# A minibinder's interface with a fungal serine-rich protein

The starting design is a 63-residue helical minibinder that sits against loops and helices of its target, an extracellular serine-rich protein from Sordariomycetes. Nothing here is measured in a lab: the structures and the effects of edits are all computed.

Target sequence: MRFNSIIVYLSAAGAALAAAIEERQAPPVPAPPGAAPPTPKVIPVVVGSPTREKSLLFYPEIVRANPGDIVQFQFWPNNHTVTQAANPQAPCQPLQDQVPTAVHSGFIPGVTDGSPVGTFNMQVENTEPMLLYCAQGMHCQLGMVMIINPKADADVQTYRQAAMGSQSNVPAKNVAGGSQGRIPSNLAVPPVM

Starting design: QKELIKMLTKMSDKGFQKNIDDLTEKEDLKKLLEIVEENVNKVDPKYRPKFKRFIEMIKEKIQ

Predicted complex (target, then binder):
Amino acid sequence: MRFNSIIVYLSAAGAALAAAIEERQAPPVPAPPGAAPPTPKVIPVVVGSPTREKSLLFYPEIVRANPGDIVQFQFWPNNHTVTQAANPQAPCQPLQDQVPTAVHSGFIPGVTDGSPVGTFNMQVENTEPMLLYCAQGMHCQLGMVMIINPKADADVQTYRQAAMGSQSNVPAKNVAGGSQGRIPSNLAVPPVM
Amino acid sequence: QKELIKMLTKMSDKGFQKNIDDLTEKEDLKKLLEIVEENVNKVDPKYRPKFKRFIEMIKEKIQ
């Protein structure tokens, strides 16, 4: 079976319709005993953009994923990381200082010249919130954050506000929690312009 | 951006210099410069000299 990105089984709808359908659905009901596990998905996240206006974004900034899903971060201009923070009270600080396996992609440059797009592929292990930031320069303090599996959608704005108050932006020391890769540029999700 | 401005009022000159030294892209520096310039006359007057120093530090880095 071939995946064409995140397709939520819906007809010709634009992204807004697919998102609205997902938001209207109740929280997942526990599966009946003996049910087949859901098929893992690959969920793309665009990191950065060639435009100044959009260069400091994760898109989408909220991902809801199940254990076994792959979140594939796709890197666009100019230079970014995906780095896990410990909690919203310590934004822009790497969880890896406490948990050596915590997510850090390393610094991955992005270009728009048709070269293969750098990626970082992370398997989701549980549904606990993962607070992520870019550790490049002041990108975290400039609001470049996202959450995987937030408890509420509003949590991402609260997290962003805390990040914007941080006096420093600290990268993790080692690539961990996923794997670096590349994909052909024509298979990547176009960055937000 | 109000949270960023609040953070900048608490940041030492040394801390700010370290942060802008990590901004290797001129576009990021220009974005920061615009934010500080737009707010220098809106902050509590006791912080205006600090914001003027930050503006000069950014401009020197851009050159």

On binder helix 1, E3 rests against target Q161 and M164, and M7 lies along target Q141 and G165 to Q167. N19, on binder helix 2, hydrogen-bonds to target Q141 and Q167. The following loop meets target G137, M138 and N78. On binder helix 3, D28 hydrogen-bonds to target H139, while E27 and E34 form salt bridges with target R52.

Each variant is built from and compared with the working design, the best so far. Residues belong to the binder unless marked as the target's.

## The helices and the connecting loop

The first variant pairs E3K with K30I. E3 touches target Q161 and M164, while K30 only grazes target R52. The pair is predicted to weaken binding and is dropped. No reliable pose emerges, so neither the charge reversal nor the new hydrophobic side chain can be singled out.

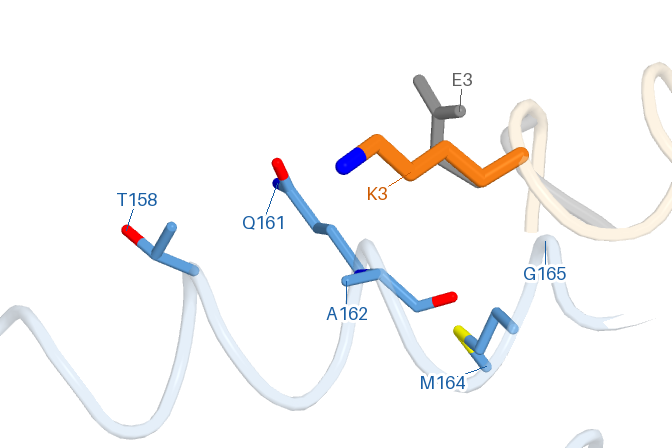
E3K near target Q161 and M164, with the variant laid onto the earlier pose, the old side chain gray, the new one orange and target residues blue. The close-ups each come from a single predicted structure, whose polar contacts are dashed; the discussion ignores those that don't recur across predictions.

Next come N19T and K31Y. N19 lies against target M138 and hydrogen-bonds to target Q141 and the target Q167 backbone; K31 brushes target R52, E53 and L56. In the prediction, the pair appears to compromise binding and is set aside. The pose is uncertain. The shorter threonine may miss asparagine's partners, though either edit could be responsible.

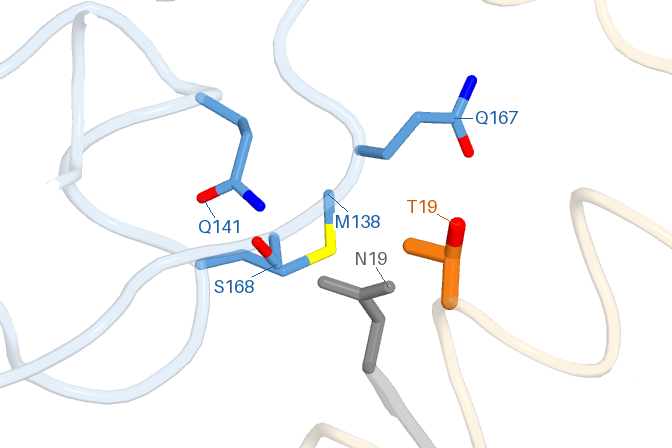
N19T beside target M138, Q141, Q167 and S168.

L23I alters a loop residue resting on target G137 and M138. The edit is modelled as affinity-enhancing and joins the working design. Isoleucine branches closer to the backbone but touches the same residues, so the contacts do not explain the gain.

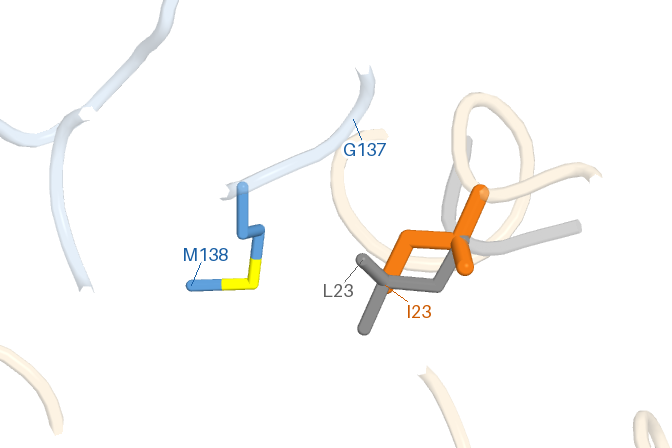
L23I beside target G137 and M138.

L4F replaces a helix 1 leucine that touches target Q141. It greatly improves predicted binding and is kept. Phenylalanine spans target M138, Q141 and L142, and its broad ring probably covers this largely hydrophobic patch more fully. Elsewhere, D28 gains a hydrogen bond to target Q136 and E25 meets target N79, while E3 leaves target Q161 and I23 leaves target M138.

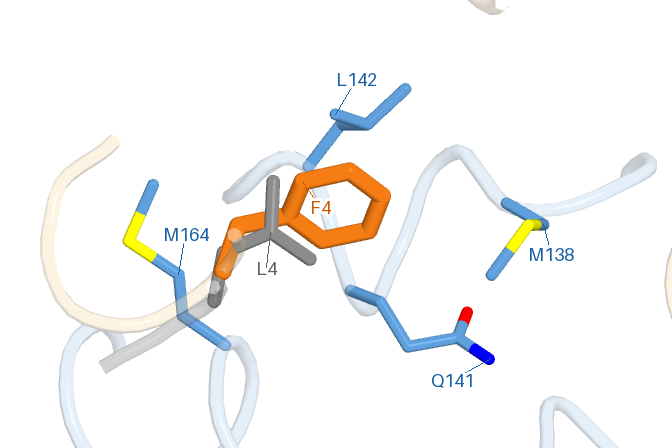
L4F with target M138, Q141, L142 and M164.

E25R reverses the charge of the loop residue now touching target N79. As computed, it appears to compromise binding severely, so E25 stays. No dependable pose is found, but the site may prefer an acid to a long, positive side chain.

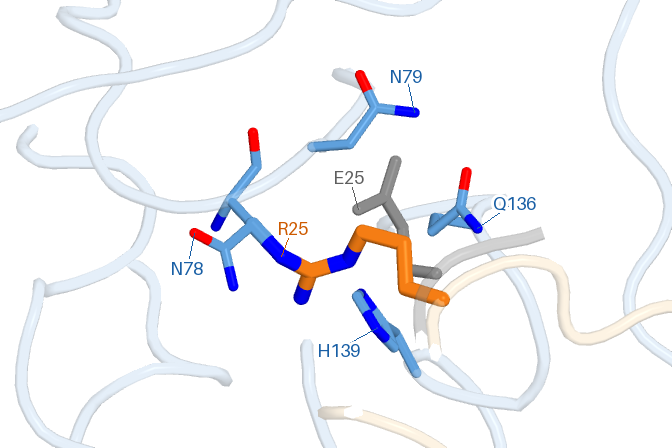
E25R near target N78, N79, Q136 and H139.

F4M puts a flexible chain in place of the ring lying across target M138, Q141 and L142. The predicted effect is strongly affinity-reducing, and F4 stays. Methionine retains only target L142, suggesting that hydrophobicity alone is insufficient.

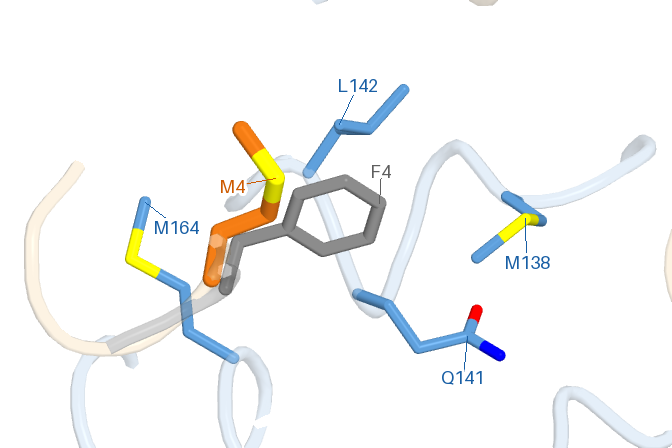
F4M with target M138, Q141, L142 and M164.

## The target's polar loops and hydrophobic patch

One variant combines E25D and K30E. E25 touches target N79, and K30 has no steady partner. Together they improve predicted binding, and both are carried forward. D25 sits against target N78 and hydrogen-bonds to it, and E27 gains a bond to the same residue. E30 makes a salt bridge and a backbone hydrogen bond with target R52. A shorter acid may fit the loop better, and a negative charge should suit arginine, but their shares cannot be separated.

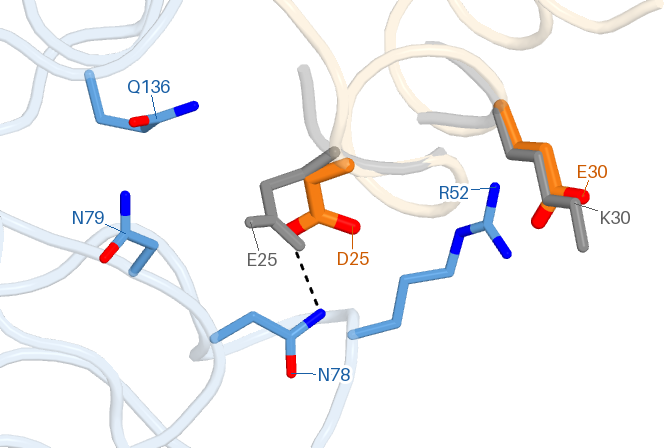
E25D and K30E with target R52, N78, N79 and Q136.

F4I places a branched side chain where the ring meets target M138, Q141 and L142. It appears to compromise modelled binding badly and is discarded. Isoleucine only skims target M164, probably lacking the ring's reach. M7 trades target G165 and S166 for target M138, L142 and M164, and D25 loses its hydrogen bond to target N78.

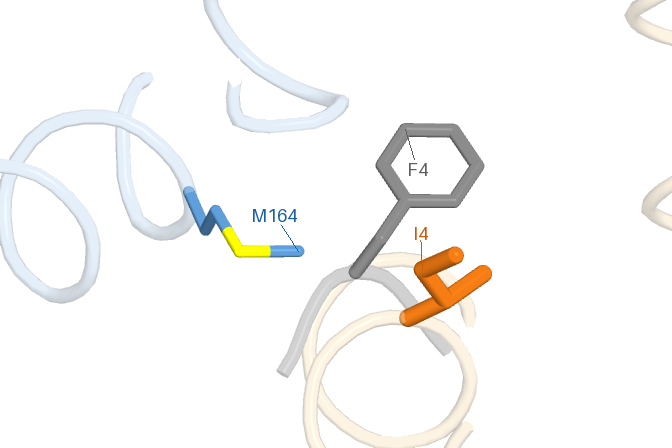
F4I near target M164, with the old binder laid onto the new pose.

K10D and I23Y come together. K10 grazes target Q167, and I23 rests on target G137. The pair is predicted to be roughly affinity-neutral and is not adopted. D10 remains marginal, while Y23 adds packing and a hydrogen bond to the backbone of target M138. Q1 and D22 also gain contacts, but E27 and K31 lose hydrogen bonds to target N78 and S55, respectively, so gains and losses may cancel.

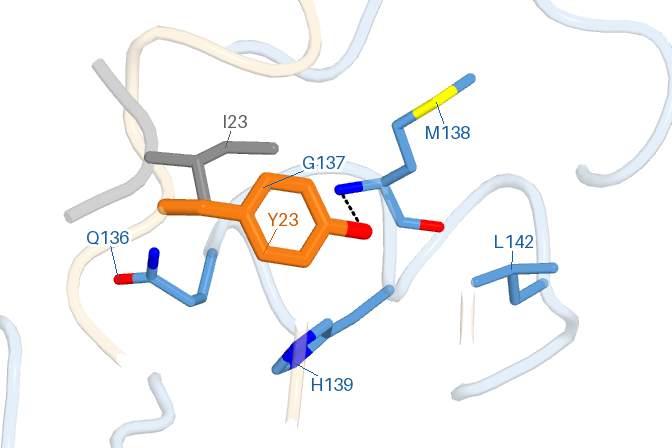
I23Y with target Q136, G137, M138, H139 and L142.

D25S removes the acid that hydrogen-bonds to target N78. It greatly weakens predicted binding, so D25 stays. The binder takes a different pose, with serine touching target R52, K54 and S55 and hydrogen-bonding to the last. The acid may help position the binder, and new bonds in another pose need not compensate for its loss.

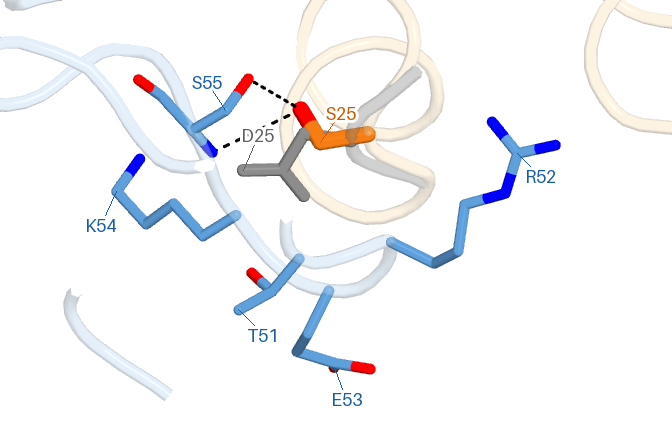
D25S beside target T51 to S55, with the old binder laid onto the new pose.

F4M is now made alongside D25 and E30, with the ring still covering target M138, Q141 and L142. The computed effect is again strongly affinity-reducing, and the edit is dropped. Methionine reaches only target L142, and M7 loses target S166. The newer polar contacts apparently cannot replace the ring.

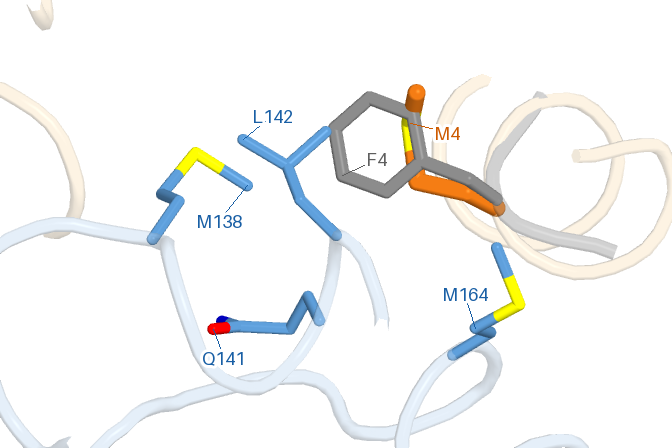
F4M beside target M138, Q141, L142 and M164.

F4L restores the starting leucine at the position touching target M138, Q141 and L142. Predicted binding weakens sharply, and F4 is retained. Leucine contacts only target Q141, which supports the idea that the whole patch needs covering.

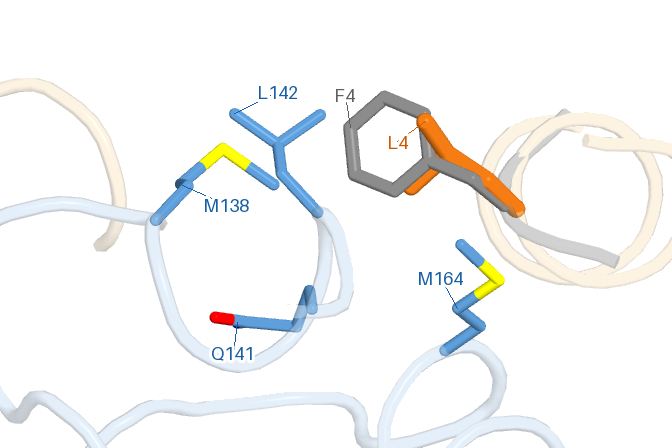
F4L with target M138, Q141, L142 and M164.

## Helix 3 and the residues leading into it

D28S is paired with K31Y. D28 hydrogen-bonds to target Q136 and H139. K31 now bonds to target S55 and the target R52 backbone, and leans on target L56. In the prediction, the pair appears to compromise binding heavily and is not kept. S28 keeps the bond to target H139 but loses target Q136, while Y31 lies against target R52 and L56 without hydrogen bonds. From this variant alone, either loss could matter.

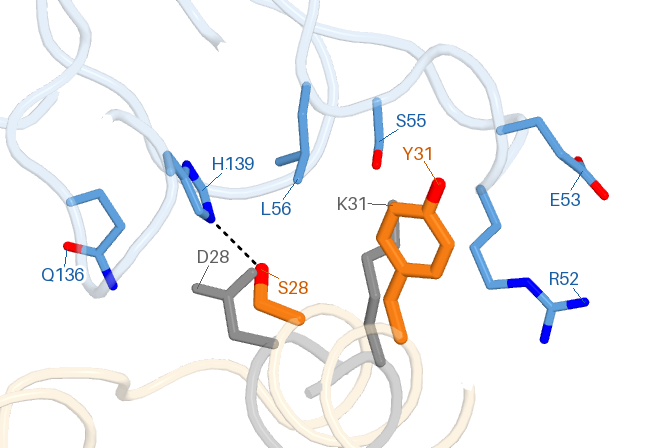
D28S and K31Y with target R52, S55, L56, Q136 and H139.

N19A accompanies D25S. N19 bonds to target Q141 and Q167, and D25 to target N78. The combination is modelled as strongly affinity-reducing and is discarded. Alanine scarcely reaches target M138, and S25 again bonds to target S55 in a different pose. D25S alone gives a large loss, so the cost of N19A is unknown.

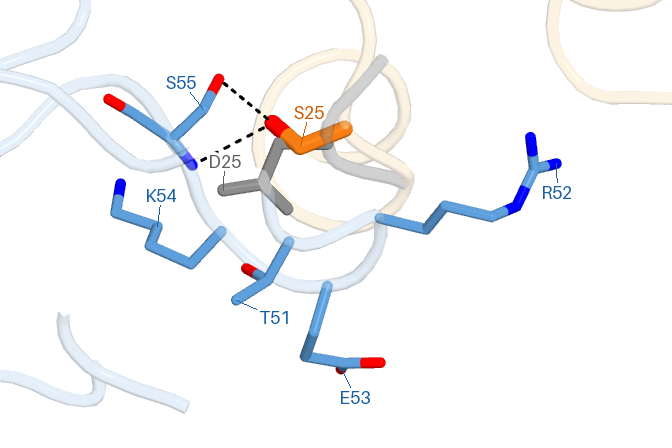
D25S near target T51 to S55, with the old binder laid onto the new pose.

D28N substitutes a neutral amide for the acid bonded to target Q136 and H139. It greatly weakens predicted binding, so D28 stays. The pose shifts, N28 lies against target L56 and L142, M11 leaves target Q167, and N19 loses its hydrogen bonds. Asparagine is close to aspartate in size, so the charge or hydrogen-bond-accepting pattern of the carboxylate probably matters.

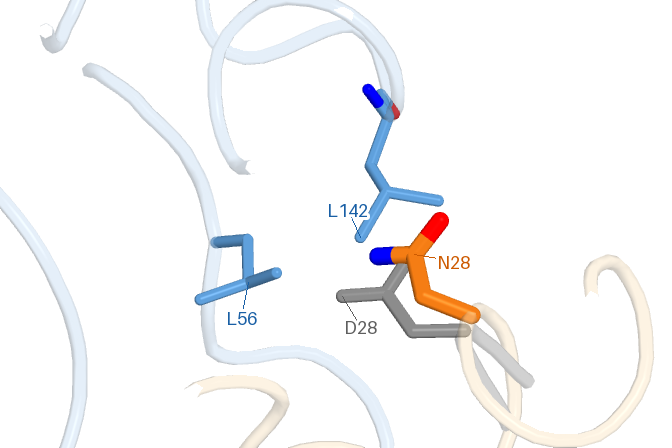
D28N with target L56 and L142, the old binder laid onto the new pose.

K31Y alone replaces the lysine contacting target R52, S55 and L56. As computed, it appears to be about neutral for binding and is not adopted. Tyrosine rests against target R52 and L56, perhaps offsetting the lost hydrogen bonds, and E34 comes near the like-charged target E53. This points to D28S as the likely source of the loss when the two are paired.

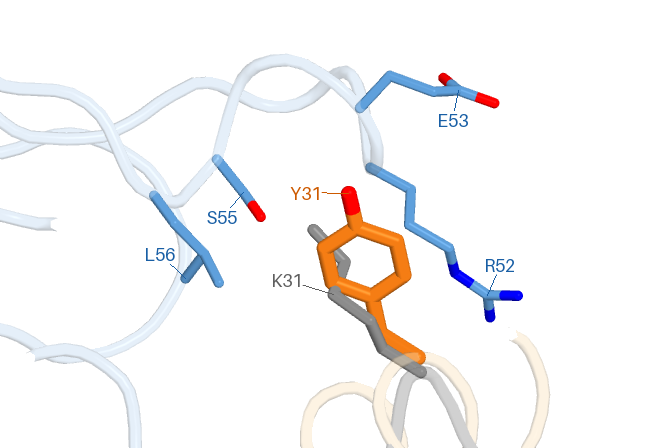
K31Y with target R52, E53, S55 and L56.

D25H puts an imidazole ring in place of the acid bonded to target N78. The predicted effect is strongly affinity-reducing, and D25 stays. In a shifted pose, histidine bonds to target S55 and the target R52 backbone. Helix 1 gains some contacts, but F4 loses target L142 and M7 loses target Q141 and G165. As with serine, removing the acid seems to disturb the binder's placement.

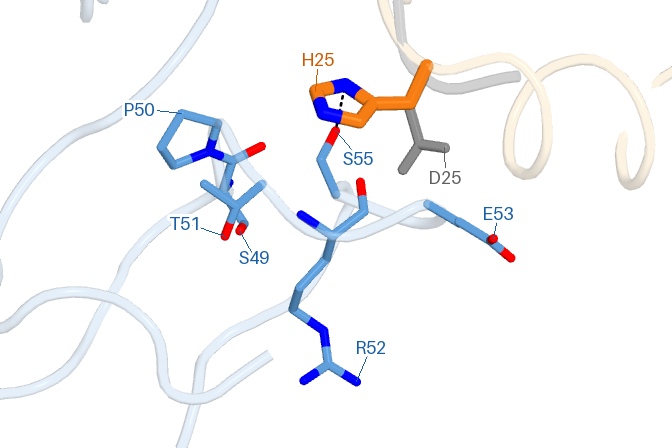
D25H near target R52, E53 and S55, with the old binder laid onto the new pose.

## The whole interface

The best design carries L4F, L23I, E25D and K30E. It is predicted to bind far better than the start, with a confidently modelled interface.

Final design: QKEFIKMLTKMSDKGFQKNIDDITDKEDLEKLLEIVEENVNKVDPKYRPKFKRFIEMIKEKIQ

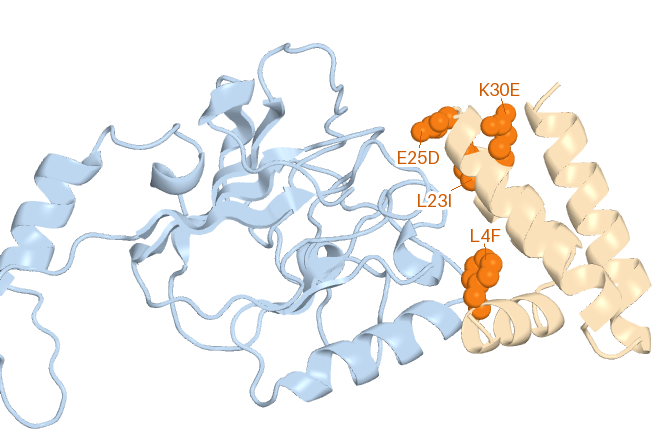
The final complex, with the target pale blue, the binder pale orange and side chains that differ from the start shown as orange spheres.

The predictions favor phenylalanine at binder position 4, covering target M138, Q141 and L142, and acids at positions 25 and 28, with D25 facing target N78 and D28 facing target Q136 and H139. They prefer isoleucine to leucine at position 23. E30 joins E34 against target R52, though its benefit is seen only alongside E25D. M7 supplies packing and N19 supplies hydrogen bonds, but neither is edited alone. Position 31 accepts lysine or tyrosine.

The choices to avoid, on these predictions, are leucine, isoleucine or methionine at position 4 and the loss of either acid at 25 or 28, even when the replacement can still form hydrogen bonds.